Mutating a nanobody against a Bacteroidota four-helix bundle protein

The starting design is a nanobody (VHH) that meets its target, a four-helix bundle protein from Bacteroidota, with all three CDR loops and part of its framework. Every structure here is computed, and every effect on binding is a model's judgment of the predicted interface rather than a measurement.

Target sequence: MSGKIERFEDLTCWQSARDLVKLVFIHSRQGELSHDWDMRSQLKRAALSSQNNIAEGFCRYYKNEFIRFLDIAQSSVGEIQSMCYNLEDLDYLPVEAIEEIRSKATETRSRTLGLIRYLSTGRKTSENNPNA

Starting nanobody: QVQLVESGGGLVQAGGSLRLSCAASGRTVIIEAIGWFRQAPGKERDIVAAILGTGSSTYYADSVKGRFTISRDNAKNTVYLQMNSLKPEDTAVYYCNALWRPVGSVDLEGSWGQGTQVTVSS

The two are predicted to dock like this:
Amino acid sequence: MSGKIERFEDLTCWQSARDLVKLVFIHSRQGELSHDWDMRSQLKRAALSSQNNIAEGFCRYYKNEFIRFLDIAQSSVGEIQSMCYNLEDLDYLPVEAIEEIRSKATETRSRTLGLIRYLSTGRKTSENNPNA
Amino acid sequence: QVQLVESGGGLVQAGGSLRLSCAASGRTVIIEAIGWFRQAPGKERDIVAAILGTGSSTYYADSVKGRFTISRDNAKNTVYLQMNSLKPEDTAVYYCNALWRPVGSVDLEGSWGQGTQVTVSS
Repeated sequence: MSGKIERFEDLTCWQSARDLVKLVFIHSRQGELSHDWDMRSQLKRAALSSQNNIAEGFCRYYKNEFIRFLDIAQSSVGEIQSMCYNLEDLDYLPVEAIEEIRSKATETRSRTLGLIRYLSTGRKTSENNPNA
Repeated sequence: QVQLVESGGGLVQAGGSLRLSCAASGRTVIIEAIGWFRQAPGKERDIVAAILGTGSSTYYADSVKGRFTISRDNAKNTVYLQMNSLKPEDTAVYYCNALWRPVGSVDLEGSWGQGTQVTVSS
């Protein structure tokens, strides 16, 4: 090989997913969540799935494979978004902790979906909406 | 808002080379992706090459791998597409596109340049 290495670390969706993993693991050690092994395990698994699928998809040769793995990653973040409601309903973490996870999950999913759209069609709704 | 200005298009013989430039300007934003799309007559606009994220990681469509090189000069806020070994099939309008967000926002926006014509004669 020529020594050129593609870097999934450059992807902002990966960077955001890495931060999400850290938040999920840190907060899983506190509150009533720390006593619910099943919920804790599912949150951690979903967070790791998001980060790892972004990296694996980037390492694939074909665009459609990259998109497929990005789609798996964003849906794994969706699981975390869903479980944030359960954390809230069951008073499993302080409100501030839940909002921290929710905000990072939203950020991660938005960046992942944006990359999927960018790769998929080349057309954005911005053709008809040039302002933000 | 990100404003994009393309330059460098033109007419070239098959086998030739051309370098496109895309100068980006605007308010402080986070660029999530920036690169080149093309639209040939009668076809949909499609991605050619892009720089993904904050570093130098790149994406290339299969049809241009090994012939086209995308690069970025962050000091000039400019993205380049070096097009070598051009073929008549590369004839298209080439558009610069940036996927960006305002600092602190999760909402992504796209900005397009005006396009620059590339015509490859046989």

Numbering runs sequentially along each chain rather than by an antibody scheme. The binder's A33, F37, I47, A50, N97 and L99 surround target Y118. CDR2 hydrogen-bonds to target R7, D10 and Q15, while CDR3 reaches target E107, S110 and G114. Binder E32, E44 and D46 form salt bridges with target R111, R123 and K63, respectively. Each round mutates the best design so far and is compared with it. Mutations are always in the binder.

1. How would G53A+Y59N+L99V change the interaction with the target? It is predicted to weaken it greatly. Binder G53 skirts target D10, L11 and T12, Y59 rests against target K63, and L99 covers target G114 and Y118. The variant cannot be placed reliably. Shrinking residues 59 and 99 may remove useful packing, but no single mutation can be blamed.

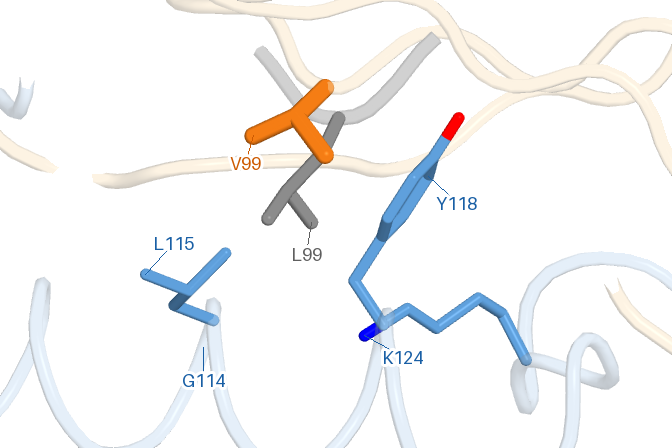
L99V overlaid on the earlier design's pose near target G114, L115 and Y118, with the old side chain gray, the new one orange and target residues blue. The close-ups each come from a single predicted structure, whose polar contacts are dashed; the text follows the consensus of the predictions, so the two can differ.

2. What is the best estimate of whether E32N+G55Y+N97F strengthens, weakens or preserves binding? It weakens it sharply, by this prediction. Binder E32 hydrogen-bonds to target T12 and pairs with target R111, G55 grazes target D10, and N97 touches target Y118. Removing a charge and adding two rings could disturb any of these sites, and the modelled pose is too uncertain to say which.

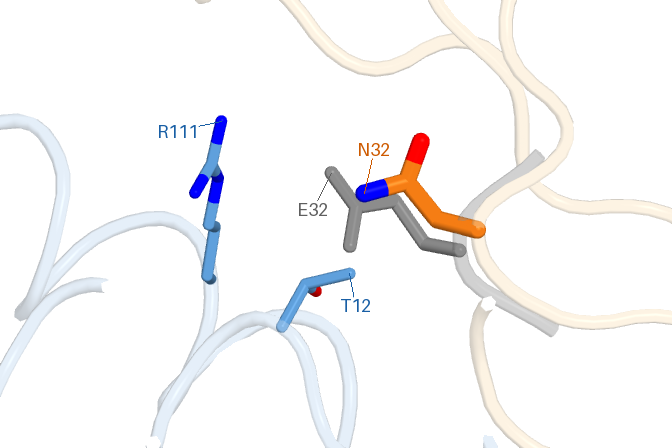
E32N overlaid on the earlier design's pose, with target T12 and R111.

3. Assume N97L+L99W+V106T were introduced. Is binding predicted to drop? Yes, steeply. Binder N97 and L99 both adjoin target Y118, while V106 leans on target E107 and hydrogen-bonds through its backbone to target S110. No dependable complex emerges. Crowding around the tyrosine is plausible, though the more polar residue at 106 may also contribute.

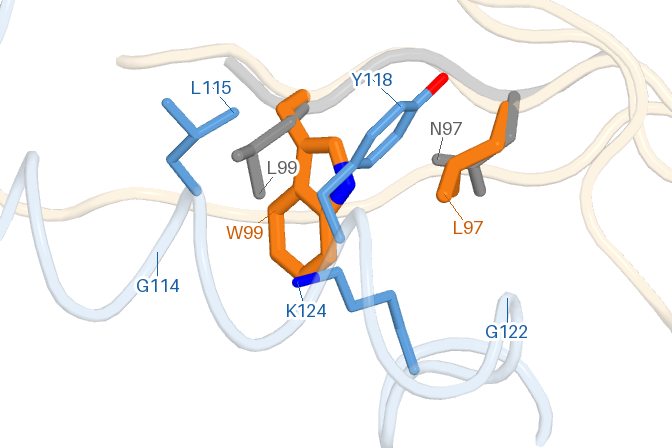
L99W and N97L overlaid on the earlier design's pose, with target G114, L115 and Y118.

4. Does the binder bind better with G53P+L99Y? No, it is predicted to bind far worse. Proline restricts the CDR2 backbone beside target D10, and tyrosine needs more room than leucine against target G114 and Y118. Either might explain why the model finds no convincing fit.

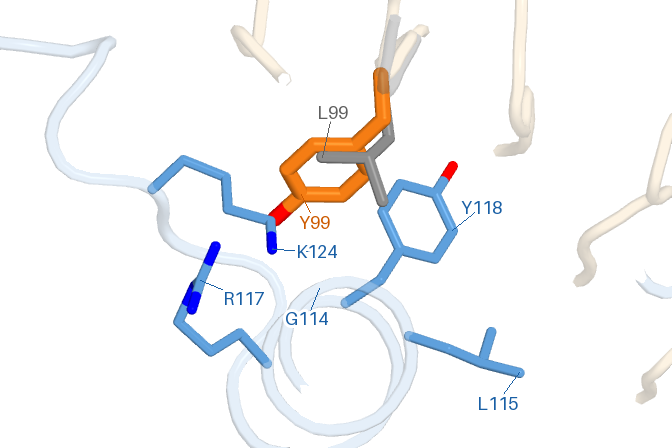
L99Y overlaid on the earlier design's pose, with target G114, R117 and Y118.

5. True or false: G53L+G55K would cost the binder some of its binding. True, and the predicted loss is large. Both glycines only brush the target near D10, yet replacing them leaves the pose unresolved. Glycine allows backbone angles that other residues resist, so these two may matter by shaping the CDR2 turn.

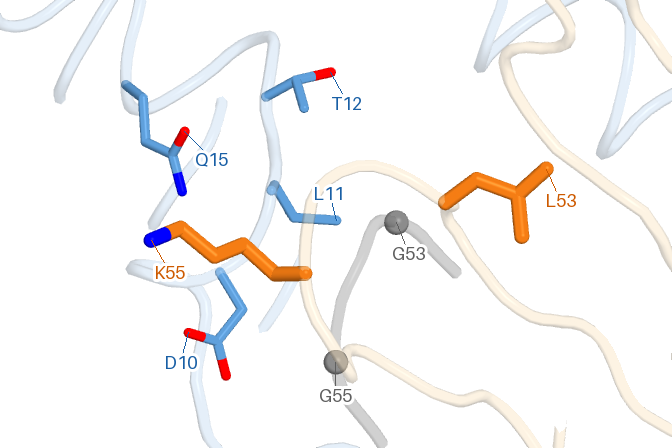
G55K and G53L with target D10, L11, T12 and Q15.

6. Is E32N+T54Q something I'd regret ordering? Probably, since predicted binding gets worse. Binder E32 engages target T12 and R111, while T54 hydrogen-bonds to target Q15 and, backbone to backbone, to target D10. Both replacements can form hydrogen bonds, but their different reach may not suit these partners. The variant's position is too uncertain to check.

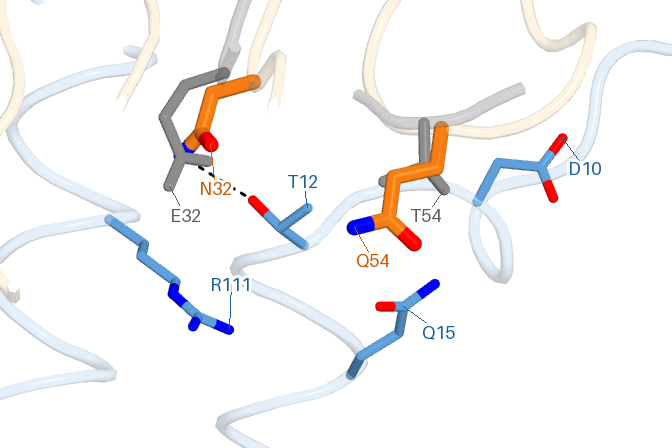
E32N and T54Q with target D10, T12, Q15 and R111.

7. How would T54R alone change the interaction? It is expected to weaken it, and again no trustworthy pose appears. Arginine might seem a good partner for target D10, but T54 meets that residue through the backbone. Together with the glutamine variant, this suggests that a short polar side chain fits beside target Q15 better than a long one.

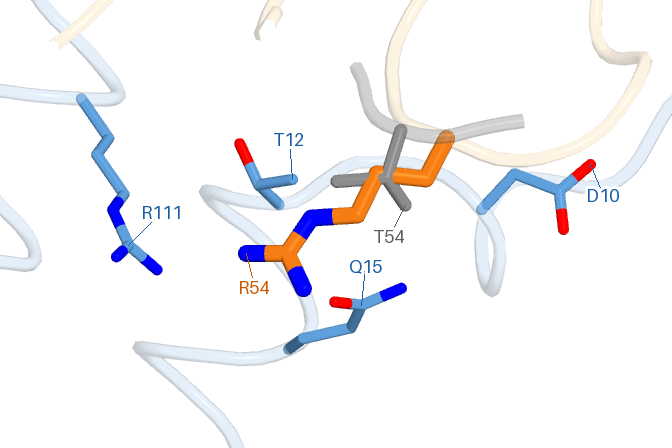
T54R with target D10, T12, Q15 and R111.

8. Would you estimate that Y59F+V106I strengthens, weakens or preserves binding? Strengthens, by this computed estimate. Binder F59 keeps the contact with target K63 and adds target L119, a nonpolar neighbor that suits a ring without a hydroxyl. I106 keeps valine's contacts with target E107 and S110. Better hydrophobic packing is a reasonable explanation, though the credit cannot be divided. Both mutations carry forward.

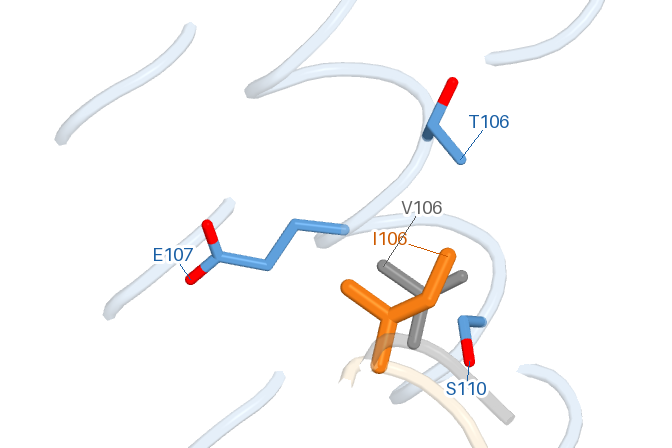
V106I with target T106, E107 and S110.

9. Suppose I34L+S56G were introduced. Is binding predicted to drop? No, it is predicted to stay about level. Binder residue 34 has only a glancing contact with target Y118 either way. G56 loses serine's backbone hydrogen bond to target D10, while binder L52 gains contact with target L115. These changes may offset each other, and neither mutation is kept.

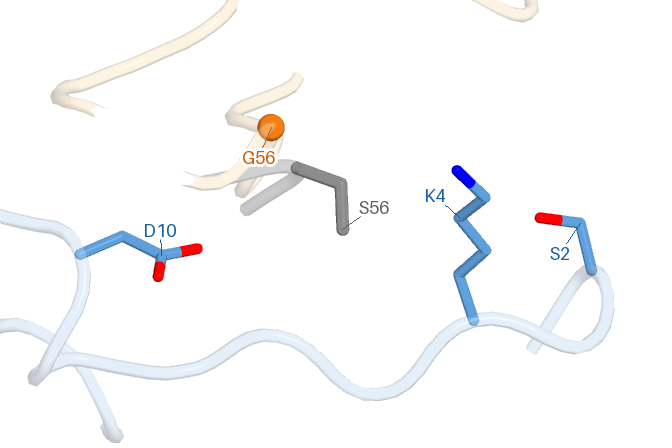
S56G with target S2, K4 and D10.

10. Does the binder bind better with S56Y? No, about the same in the prediction. The hydrogen bond to target D10 comes from the backbone of residue 56, so tyrosine makes it just as serine does. The ring adds no steady contact, and the best design so far is unchanged.

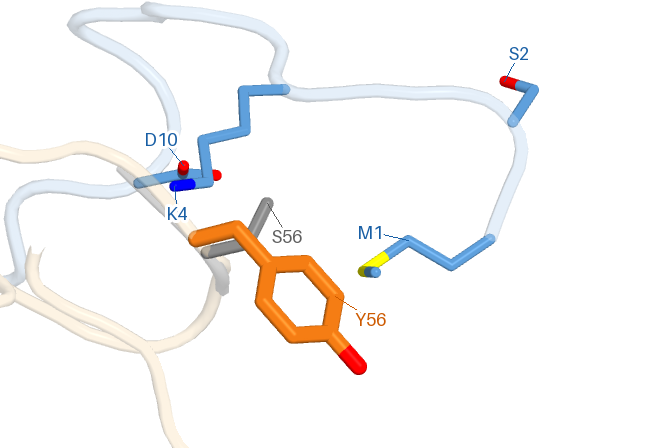
S56Y with target M1, S2, K4 and D10.

11. True or false: N97S would cost some binding. False; it is predicted to gain binding. Serine keeps the backbone hydrogen bond to target Y118 but gives up asparagine's packing against it. A smaller residue may let the tyrosine settle more comfortably, which also fits the losses in rounds that included phenylalanine or leucine here. N97S is kept.

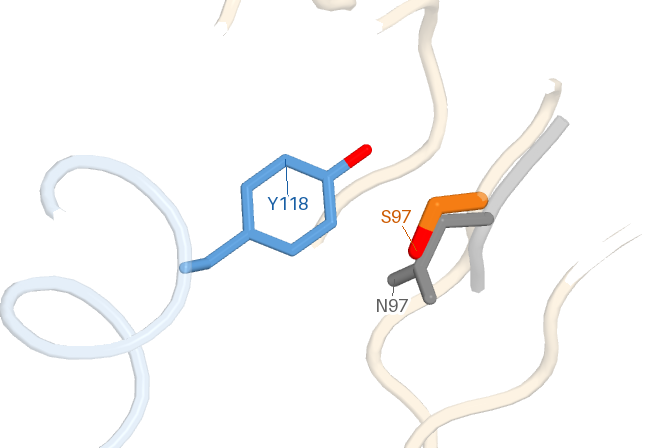
N97S with target Y118.

12. Would I regret ordering L52V+G55Q+S56Y? Probably, as predicted binding gets much worse. Binder residue 52 trades target L11 for target F58 and L115, Q55 meets target R7, and Y56 hydrogen-bonds to target K4. However, the pose shifts. Binder D46 loses its salt bridge to target K63, and T54 and S57 lose hydrogen bonds to the backbone of target D10 and R7, respectively. The new contacts apparently fail to compensate. Since S56Y alone was neutral earlier, suspicion leans toward the other two mutations.

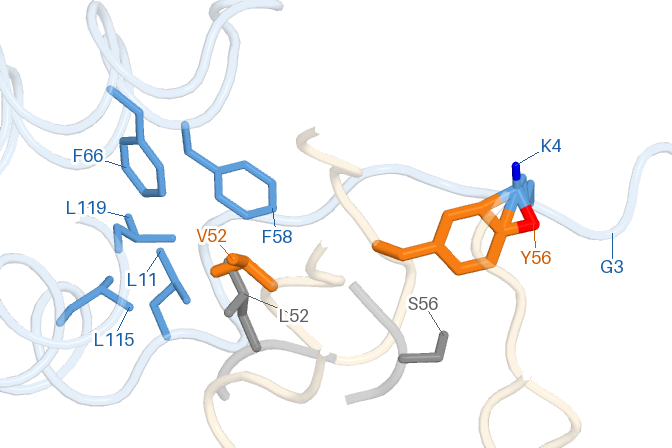
L52V and S56Y with target K4, L11, F58, F66 and L115.

13. How would S97T+L108I change the interaction? It would weaken it, the model predicts. T97 presses against target Y118 and hydrogen-bonds to it, replacing serine's backbone bond. I108 adds target R111 to leucine's contact with target G114, but binder I47 loses touch with target K63. Both new side chains branch close to the backbone and may fit awkwardly, although their effects are not separated.

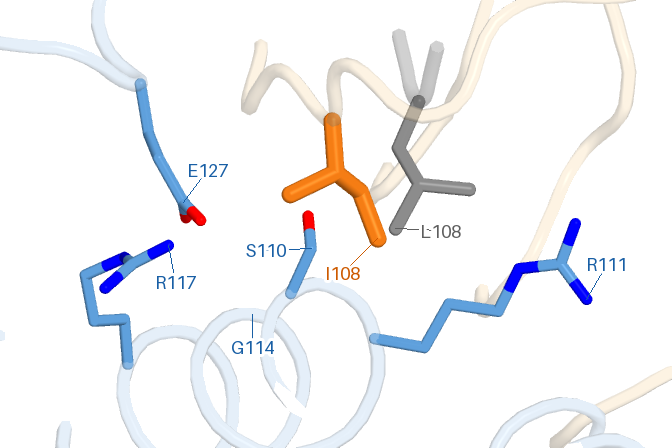
L108I with target S110, R111, G114 and R117.

14. Is P102K+G110Q likely to strengthen, weaken or preserve binding? Strengthen, by this prediction. Neither original residue has a lasting target contact, and K102 has none either. Binder Q110 lies against target Y118 and hydrogen-bonds to target T121, a job suited to its long, amide-tipped side chain. Binder S56 and I70 also gain contacts with target K4. Q110 offers the visible explanation, but removing proline could help by reshaping CDR3. Both mutations carry forward.

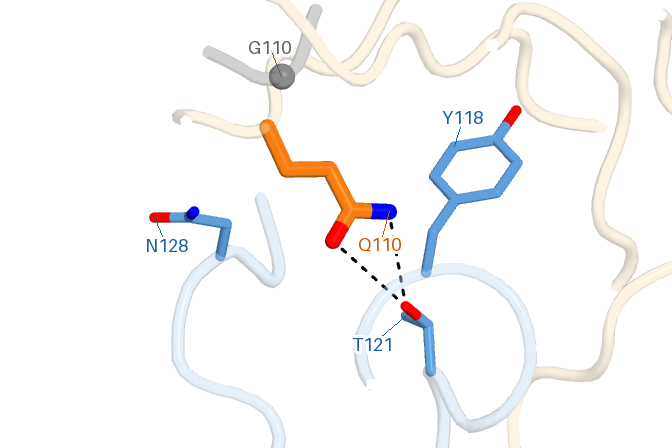
G110Q with target Y118, T121 and N128.

15. Assume E32D+S56Y+T58A were introduced. Is binding predicted to drop? No, it is predicted to rise. The shorter D32 keeps the hydrogen bond to target T12 but loses the salt bridge to target R111. Y56 retains serine's contacts with target K4 and D10, while A58 loses threonine's contact with target K4 and keeps only its backbone bond to target E6. Binder L52 gains target F66, but other contacts disappear, including binder I70's bond to target K4. The contacts do not clearly explain the gain. All three mutations are kept.

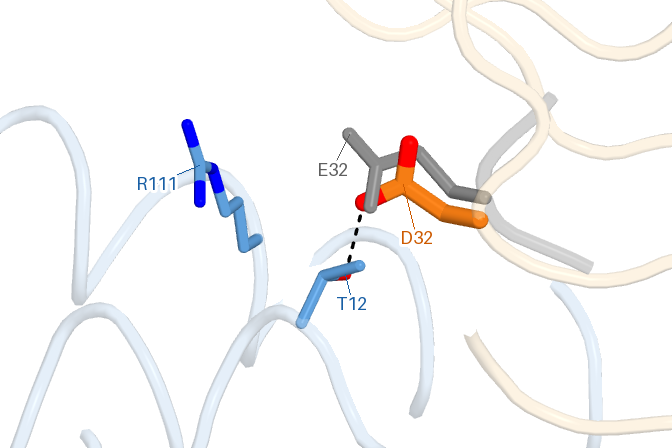
E32D with target T12 and R111.

16. Does the binder bind better with I34W+G35W? No, far worse in the model, which cannot settle on a pose. Binder I34 is only marginally in contact with target Y118, whereas G35 hydrogen-bonds to it through the backbone. Two tryptophans could fill the space that this tyrosine needs or disturb the nanobody's own core.

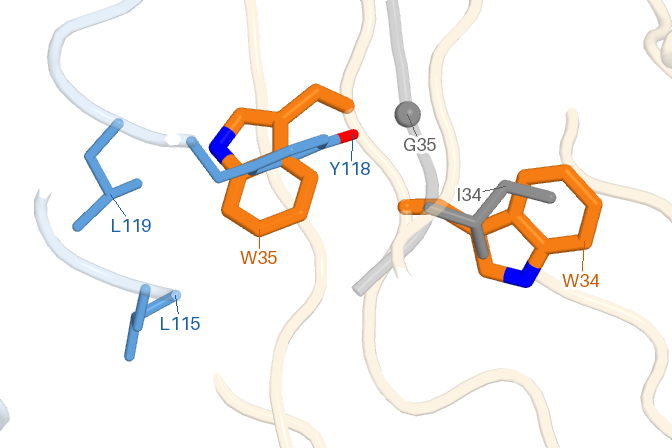
G35W and I34W overlaid on the earlier design's pose, with target L115, Y118 and L119.

17. True or false: L108F would cost some binding. True, a loss is predicted. Binder L108 now rests against target S110 and R111, while phenylalanine sits farther along the helix, against target L113, G114 and R117. Binder D32 gains a salt bridge to target R111, evidently without rescuing the design. Leucine's shape may suit this spot best, consistent with the isoleucine round.

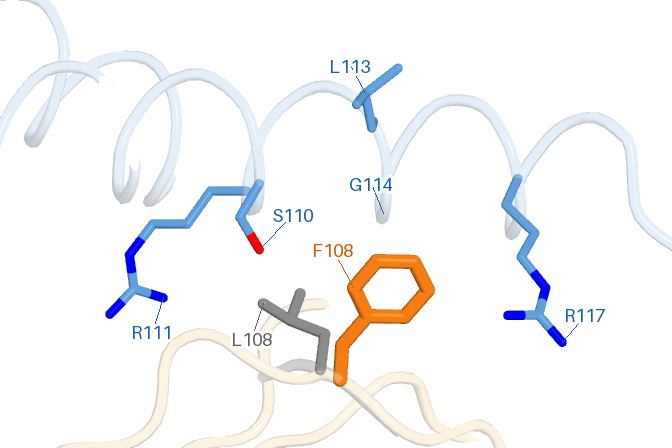
L108F with target S110, R111, L113, G114 and R117.

18. Is I34R+Y56R+R101L an order I'd regret? Probably, because predicted binding falls a long way. L101 removes a positive charge near target R111, but also most of the contact with it. R56 keeps the backbone bond to target D10 yet loses contact with the similarly charged target K4. R34 still only skims target Y118 and may put a charge into the nanobody's core. Any of these could outweigh the relief of repulsion.

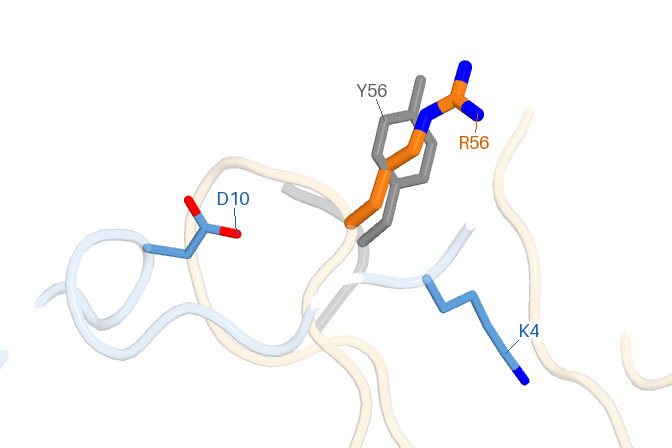
Y56R with target K4 and D10.

The best design overall comes from round 15 and carries E32D+S56Y+T58A+Y59F+N97S+P102K+V106I+G110Q. It is predicted to bind far better than the starting design, with a confidently modelled interface.

Final nanobody: QVQLVESGGGLVQAGGSLRLSCAASGRTVIIDAIGWFRQAPGKERDIVAAILGTGYSAFYADSVKGRFTISRDNAKNTVYLQMNSLKPEDTAVYYCSALWRKVGSIDLEQSWGQGTQVTVSS

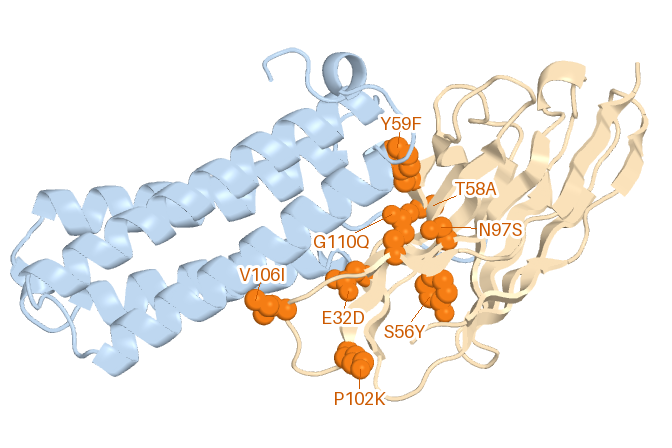
The whole final complex, with the target pale blue, the binder pale orange and side chains that differ from the start as orange spheres.

The predictions favor a binder that encloses target Y118 without crowding it. That means small residues at binder 33, 35, 50 and 97, with serine the best tried at 97, and nonpolar walls from F37, I47 and L99. Binder Q110 extends this site toward target T121. Nearby, the favored design uses L52 against target F66, F59 against target K63, F66 and L119, and aliphatic I106 and L108 along the helix bearing target E107, S110 and R111.

On the polar side, the predictions favor keeping CDR2's hydrogen bonds to target E6, R7, D10 and Q15, with short polar residues at binder 54 and 57 and glycines at 53 and 55. Position 56 is more tolerant. The best design also has acidic D32 beside target T12 and D46 paired with target K63 and R123.

The predictions disfavor a long side chain at binder 54 and phenylalanine at 108. They also caution against bulk at 35, 97 and 99 and against replacing L99 or the CDR2 turn glycines, though that evidence comes from combined mutations. Extra contacts alone do not ensure better predicted binding, especially when they displace the existing hydrogen bonds.